Designing a minibinder for a bacterial 8-oxo-dGTP diphosphatase

Target sequence: MKIINVAAAVIFRTAADDTKQIFATQRGYGDWKGWWEFPGGKIEDGETPEQALVREIREELAAQISVMELLDTIEYDYPAFHLSMKCFVCTIASGEPELLEHSNAVWLTRRTLHSVKWLPADELILEKIAQKL

Starting binder sequence: RNLSKNERKFKKLLASLSDKKMKKYLKELFKYGEDAKANGKLDYRKFTRIARRLARKAKNLKQRDAVFEVRYLIFDGEPYQ

In silico complex, binder last:
Amino acid sequence: MKIINVAAAVIFRTAADDTKQIFATQRGYGDWKGWWEFPGGKIEDGETPEQALVREIREELAAQISVMELLDTIEYDYPAFHLSMKCFVCTIASGEPELLEHSNAVWLTRRTLHSVKWLPADELILEKIAQKL
Amino acid sequence: RNLSKNERKFKKLLASLSDKKMKKYLKELFKYGEDAKANGKLDYRKFTRIARRLARKAKNLKQRDAVFEVRYLIFDGEPYQ
């Protein structure tokens, strides 16, 4: 089975009322159109996972992130491939996220974390994310 | 003539759009991708840079999403990047 190595950014922020939030994005194309995921992408040859995330977030959202600790590595079997996804806690260092490729985005709180239709692999990290919200 | 699976999907995508200028750009992008694939020169980052430049010309989200649907088709449904 083909293995796809991905880095995903769990981008945290604290709102003015001290509510902690994470940034979720919705795919606008392909077989998973309309499903929600953490932004990120493939780790390319010669890149660290952190380098891949900085590149992907700049390319997808026109933003600079600070990549912090690894939250978890999610291993998931989709029908056509195995996903290995390294999920990192991130914050925005500069810029406001612009949706360059995604069809929608939302800042979710602990209470709204499950209000969107998460891709199956991304759903597996939500419990750990909730612990930090 | 017989259309490939990707050509059929691309025609359905075009039929969902009304803007003639965007349809022309998408036809050019699809042709570029198919030609690059046939010549063994298909490169994801280069294609993506071209796709993003086209996406900036989109007048609405539907048009922008269509650009990245073309990328999805050209790269045989690759789910990440």

The site on this enzyme includes loops at Gly28 to Asp31 and Leu99 to His102, the acidic Glu44, Glu56 and Glu59, and a hydrophobic strand surface formed by Ile4, Val6, Phe81 and Leu83. The binder's fourth helix lies against the loops, its third helix faces the acidic residues, and its C-terminal tail reaches the strands.

Every structure and every effect on binding here is computed rather than measured. Each step mutates the binder and is compared with the baseline, the best design up to that point.

Step 1. How do Asp65Leu and Tyr72Trp, both in the fourth helix, compare with the baseline in predicted affinity?

Result: They match it closely. Leu65 keeps the aspartate's contact with target Gly28 and also reaches Glu101, His102 and Ser103. Trp72 covers target Tyr29 to Asp31 as the tyrosine did, but loses the hydrogen bonds to Asp31, and binder Arg64 loses its own to the target backbone. Added packing may offset lost bonds. The baseline stays.

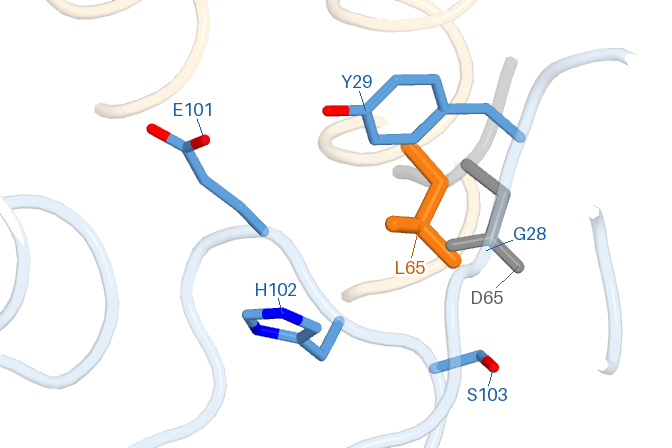
Asp65Leu beside target Gly28, Glu101, His102 and Ser103, with the old side chain gray, the new one orange and target residues blue. Only one of the repeated predictions is pictured each time, with dashes for its possible hydrogen bonds; the text counts only contacts that most of the models share.

Step 2. Would a variant with Asp65Asn and, at the tip of the tail, Gln81Ser bind less well than the baseline?

Result: No, it is predicted to bind about as well. Asn65 adds hydrogen bonds to target Ser103 and the Gly28 backbone. Ser81, like the glutamine, only grazes the target around Lys42. The new bonds bring the pair no net gain, and it is not kept.

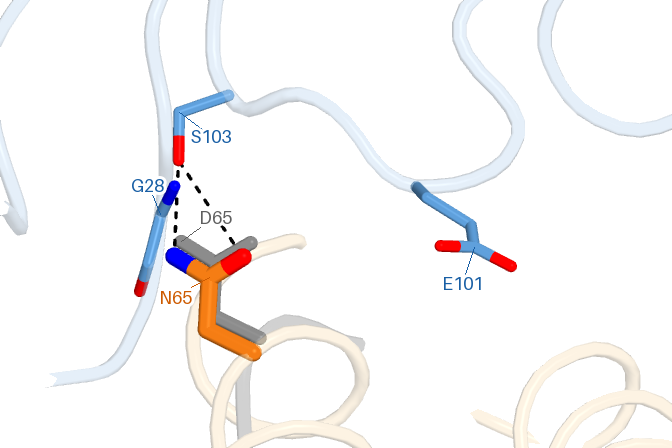
Asp65Asn with target Gly28, Glu101 and Ser103.

Step 3. What would you expect Arg71Lys and Gln81Glu to do to the strength of binding?

Result: Probably weaken it. Arg71, in the fourth helix, hydrogen-bonds to target Tyr29 and forms a salt bridge with Glu101, whereas the shorter lysine holds no lasting contact. Glu81 brings a negative charge near target Glu56 and Glu60. Either mutation could be responsible.

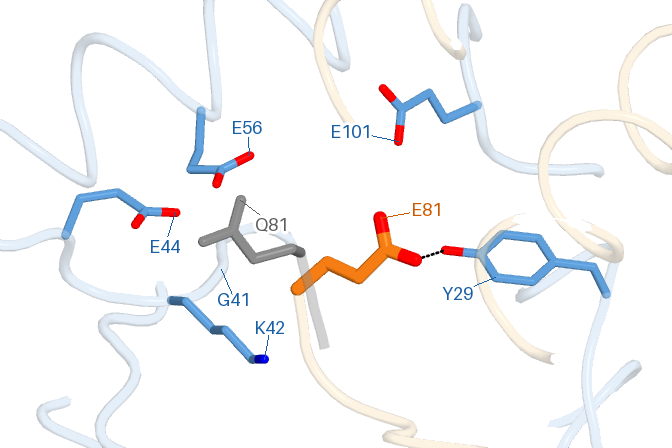
Gln81Glu with target Tyr29, Lys42, Glu44 and Glu56.

Step 4. Do Arg45Asp, in the third helix, and Gln81Asp give the target a stronger partner?

Result: No, a weaker one is predicted. Arg45's salt bridge with target Glu44 gives way to a meeting of like charges, and Asp81 sits near target Glu60. Repulsion from this acidic surface is a plausible cause at both positions.

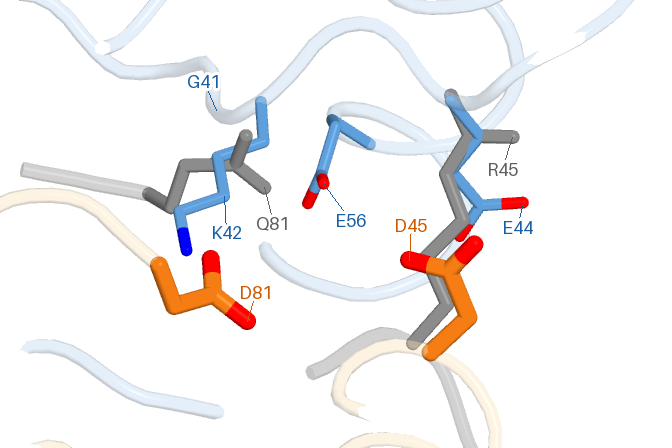
Arg45Asp and Gln81Asp near target Lys42, Glu44 and Glu56, with the old binder laid onto the new pose.

Step 5. Is binding impaired by Lys46Ala in the third helix and Phe75Asn in the fourth?

Result: Not at all; predicted binding is enhanced, and this becomes the baseline. Neither position touches the target consistently, before or after. Elsewhere, binder Arg64 gains packing against target Leu100 and Glu101, and binder Tyr80 against Lys42. The effect may be indirect, as the mutated residues' contacts do not explain it.

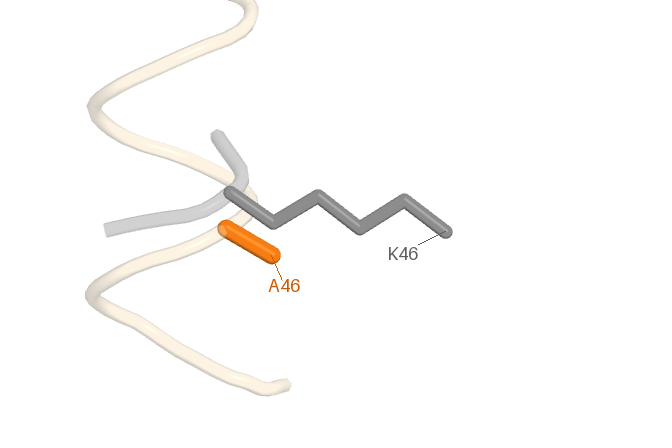
Lys46Ala, with no target residue near enough to be drawn.

Step 6. Can Glu69Ile and Gln81Leu be regarded as beneficial for engaging the target?

Result: No, they are predicted to be severely detrimental. In the baseline, Glu69 of the fourth helix rests on target Tyr29 and hydrogen-bonds to the Gly30 backbone, while Gln81 makes only glancing contact. An isoleucine side chain cannot make that bond, but the variant has no reliable modelled position, so the cause is uncertain.

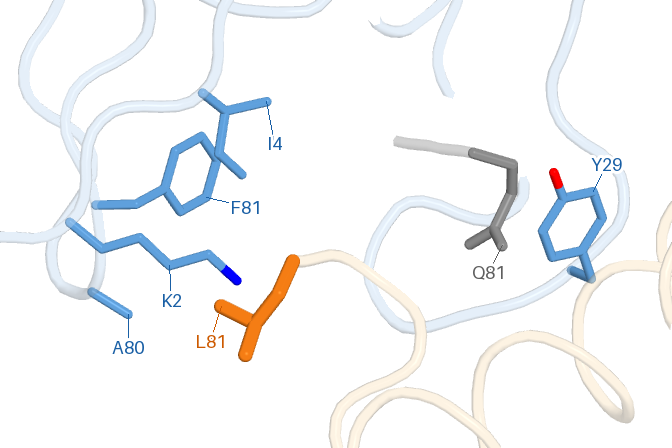
Gln81Leu near target Lys2, Ile4, Tyr29 and Phe81, with the variant laid onto the earlier design's pose.

Step 7. How do Arg45Tyr and Arg56Leu, both in the third helix, compare with the baseline in predicted affinity?

Result: They fall short of it. Tyr45 still lies against target Glu44 but gives up the salt bridge that Arg45 now makes with Glu59. Leu56 loses the arginine's faint contact with target Leu100. Binder Arg49 picks up a bridge to Glu44, while the tail slips off target Ile4. Removing positive charge opposite an acidic surface may be the cost.

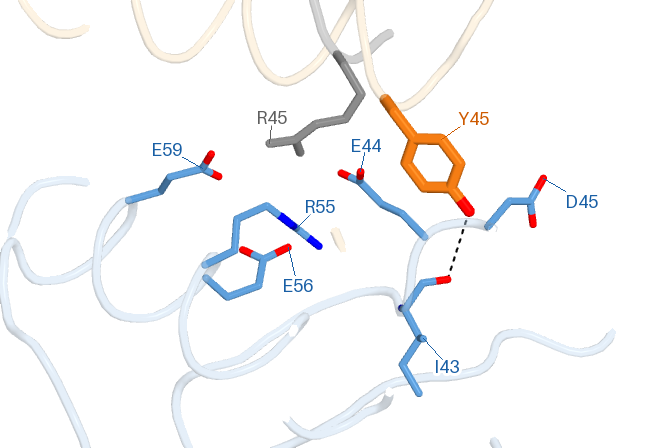
Arg45Tyr with target Glu44, Arg55, Glu56 and Glu59.

Step 8. Would a variant with Arg45Tyr and Asp65Tyr bind less well than the baseline?

Result: Yes, far less well by prediction. Tyr45 again lacks the salt bridge, though it hydrogen-bonds to the backbone of target Ile43. Tyr65 leaves target Gly28 for His102 and Ser103, while binder Leu61 loses its contact with Ser103 and Arg64 its bond to His102. The large ring may be displacing its neighbours.

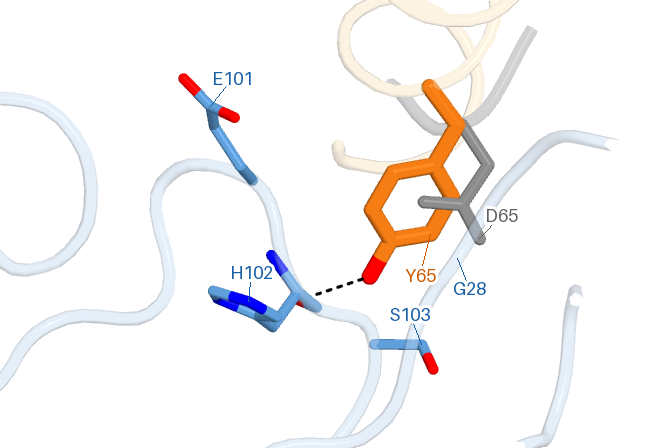
Asp65Tyr with target Gly28, Glu101, His102 and Ser103.

Step 9. What would you expect Glu69Gln and the tail mutation Glu78Ala to do to the strength of binding?

Result: Probably weaken it. Gln69 keeps the bond to target Gly30 but no longer rests on Tyr29. Ala78 gives up the salt bridges to target Lys2 and Lys42, and binder Pro79 and Tyr80 come away from Ile4. This suggests that Glu78 tethers the tail, though the two mutations cannot be separated.

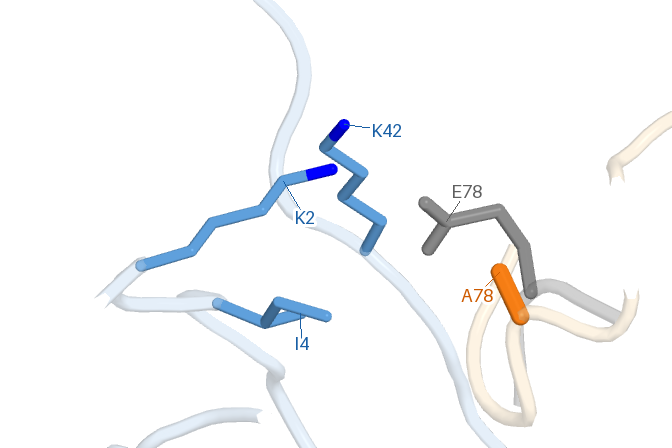
Glu78Ala with target Lys2, Ile4 and Lys42.

Step 10. Do Arg45Tyr and Asp65Thr give the target a stronger partner?

Result: No, the computed partner is weaker. Tyr45 keeps only its packing against target Glu44, and Thr65 merely brushes Gly28, where the aspartate sat snugly. Every variant with Tyr45 has lost ground, which casts suspicion on it, although it never appears alone.

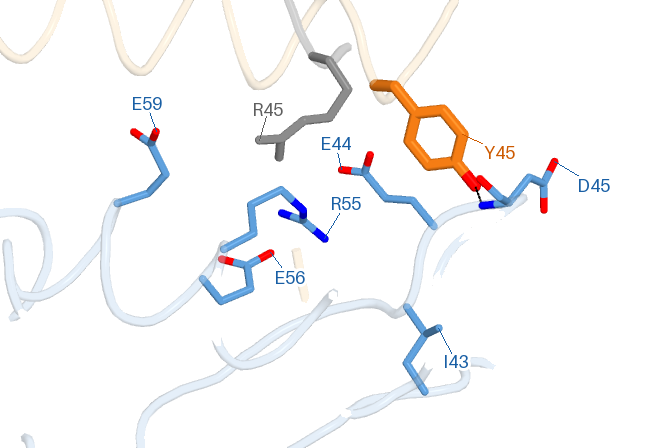
Arg45Tyr beside target Ile43, Glu44, Arg55 and Glu59.

Step 11. Is binding impaired by Asp65Asn alone?

Result: No, it is predicted to improve, and the mutation joins the baseline. Asn65 stays against target Gly28 and adds hydrogen bonds to its backbone and to Ser103. The amide is similar in size to the carboxylate but can donate hydrogen bonds and carries no charge near target Glu101, which probably suits this spot. The same bonds appeared in step 2, where Gln81Ser or the earlier baseline may have masked the benefit.

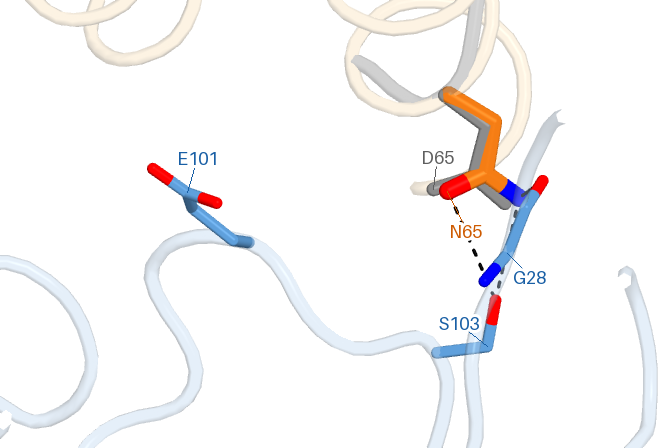
Asp65Asn beside target Gly28, Glu101 and Ser103.

Step 12. Can Arg64Leu, in the fourth helix, and Gln81Tyr be regarded as beneficial for engaging the target?

Result: No, they are predicted to be detrimental. Leu64 lies against target Leu100 and Glu101 but cannot replace the arginine's hydrogen bonds to the backbone of Leu99 and His102. Gln81 has a backbone bond to target Lys42 in this baseline, and Tyr81 extends the bonding to Gly40 and Gly41. However, binder Asn65 loses its bond to Gly28, and Tyr80 leaves target Leu83. New contacts at the tip apparently fail to repay the losses elsewhere.

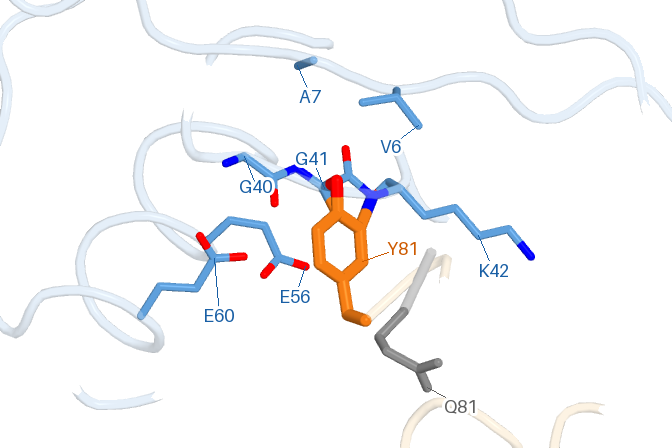
Gln81Tyr with target Gly40, Gly41, Lys42, Glu56 and Glu60.

Step 13. How do Arg52Ile in the third helix and Phe68Trp in the fourth compare with the baseline in predicted affinity?

Result: They fall below it. Ile52 still touches target Glu59 but forfeits the arginine's salt bridges to Glu56, Glu59 and Glu101. Trp68 keeps the phenylalanine's packing against target Tyr29 and Glu101 and adds a hydrogen bond to the Leu100 backbone. The lost charge pairing is the likelier cause, though neither mutation is tested alone.

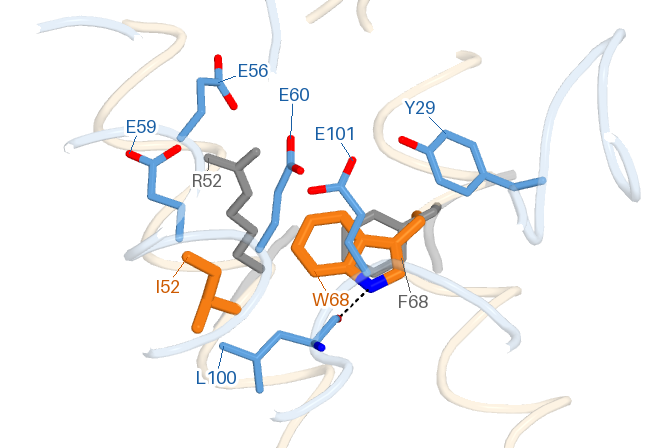
Phe68Trp and Arg52Ile with target Tyr29, Glu56, Glu59, Leu100 and Glu101.

Step 14. Would the Gln81Trp variant bind less well than the baseline?

Result: Yes, it is expected to bind less well. Trp81 keeps the backbone bond to target Lys42 and reaches Tyr29, but binder Pro79 loses contact with Ile4, and Tyr80 with Lys42. The bulky ring seems to win its contact by unsettling the rest of the tail.

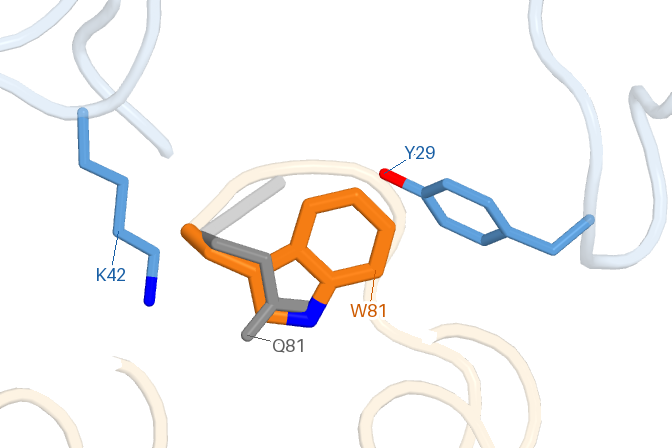
Gln81Trp with target Tyr29 and Lys42.

Step 15. What would you expect Ser4Thr, in a loop near the N-terminus, and Arg71Met to do to the strength of binding?

Result: Probably strengthen it, and both enter the baseline. Binder position 4 has no persistent target contact in either form. Met71 trades the arginine's hydrogen bond to target Tyr29 and salt bridge with Glu101 for packing against Tyr29. A flexible, nonpolar side chain suits an aromatic ring, and Lys71 in step 3 made no such contact. Still, Thr4 may share the credit.

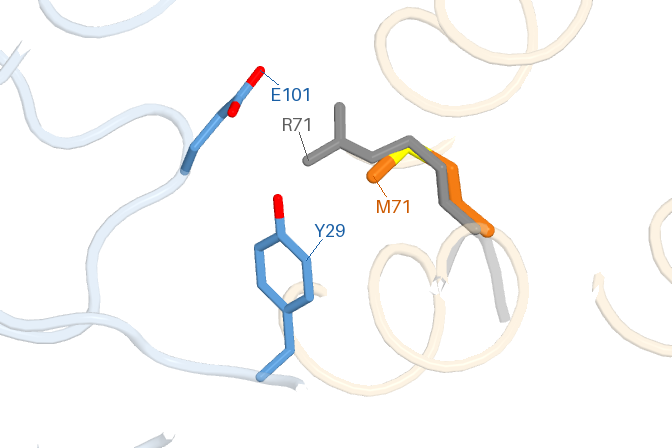
Arg71Met with target Tyr29 and Glu101.

Step 16. Do Phe68Lys and the tail mutation Pro79Tyr give the target a stronger partner?

Result: No, a much weaker one is predicted. In the baseline, Phe68 lies against target Tyr29 and Glu101, while Pro79 rests on target Ile4 and Phe81 and bonds through its backbone to Arg27. Losing an aromatic contact and the proline's rigidity could both matter, but the variant cannot be placed with confidence, so its contacts offer no explanation.

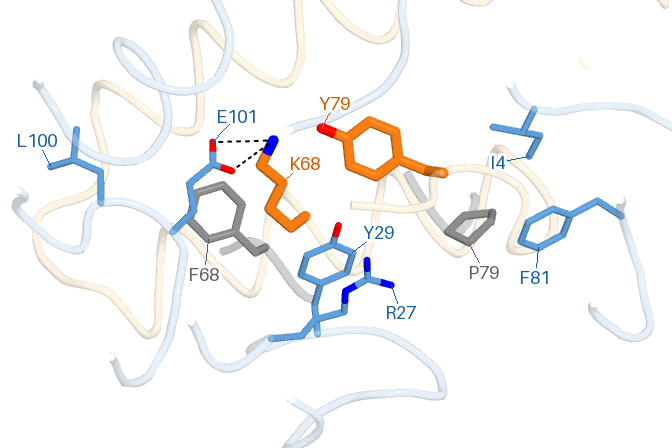
Pro79Tyr and Phe68Lys with target Ile4, Arg27, Tyr29, Phe81, Leu100 and Glu101.

The best design overall comes from step 15 and carries Ser4Thr, Lys46Ala, Asp65Asn, Arg71Met and Phe75Asn. It is predicted to bind far better than the starting binder, and its interface is modelled with confidence.

Final binder sequence: RNLTKNERKFKKLLASLSDKKMKKYLKELFKYGEDAKANGKLDYRAFTRIARRLARKAKNLKQRNAVFEVMYLINDGEPYQ

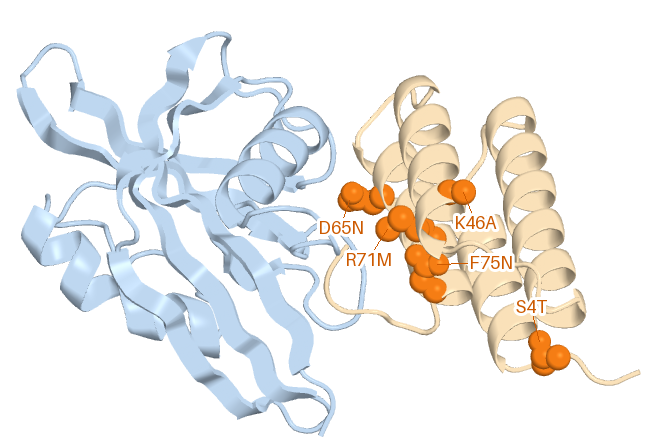
The whole final complex, with the target pale blue, the binder pale orange and side chains that differ from the start as orange spheres.

The predictions favor a fourth helix that surrounds target Tyr29 with aromatic residues at binder positions 68 and 72, methionine at 71 and glutamate at 69, the last also bonding to Gly30. They favor hydrogen-bond donors facing the target's loops: Arg64 for the Leu99 and His102 backbone, and a compact, neutral Asn65 for Gly28 and Ser103. On the third helix, they favor arginines at 45, 52 and 56 opposite the target's glutamates. In the tail, they favor Glu78 between target Lys2 and Lys42, with Pro79 and Tyr80 on the hydrophobic strands.

The predictions disfavor acidic or nonpolar replacements for those arginines, tyrosine at 65, and acidic or large hydrophobic residues at 81, where glutamine is retained. Most of these preferences come from paired mutations, so the firmest are the two tested alone: asparagine over aspartate at 65, and glutamine over tryptophan at 81.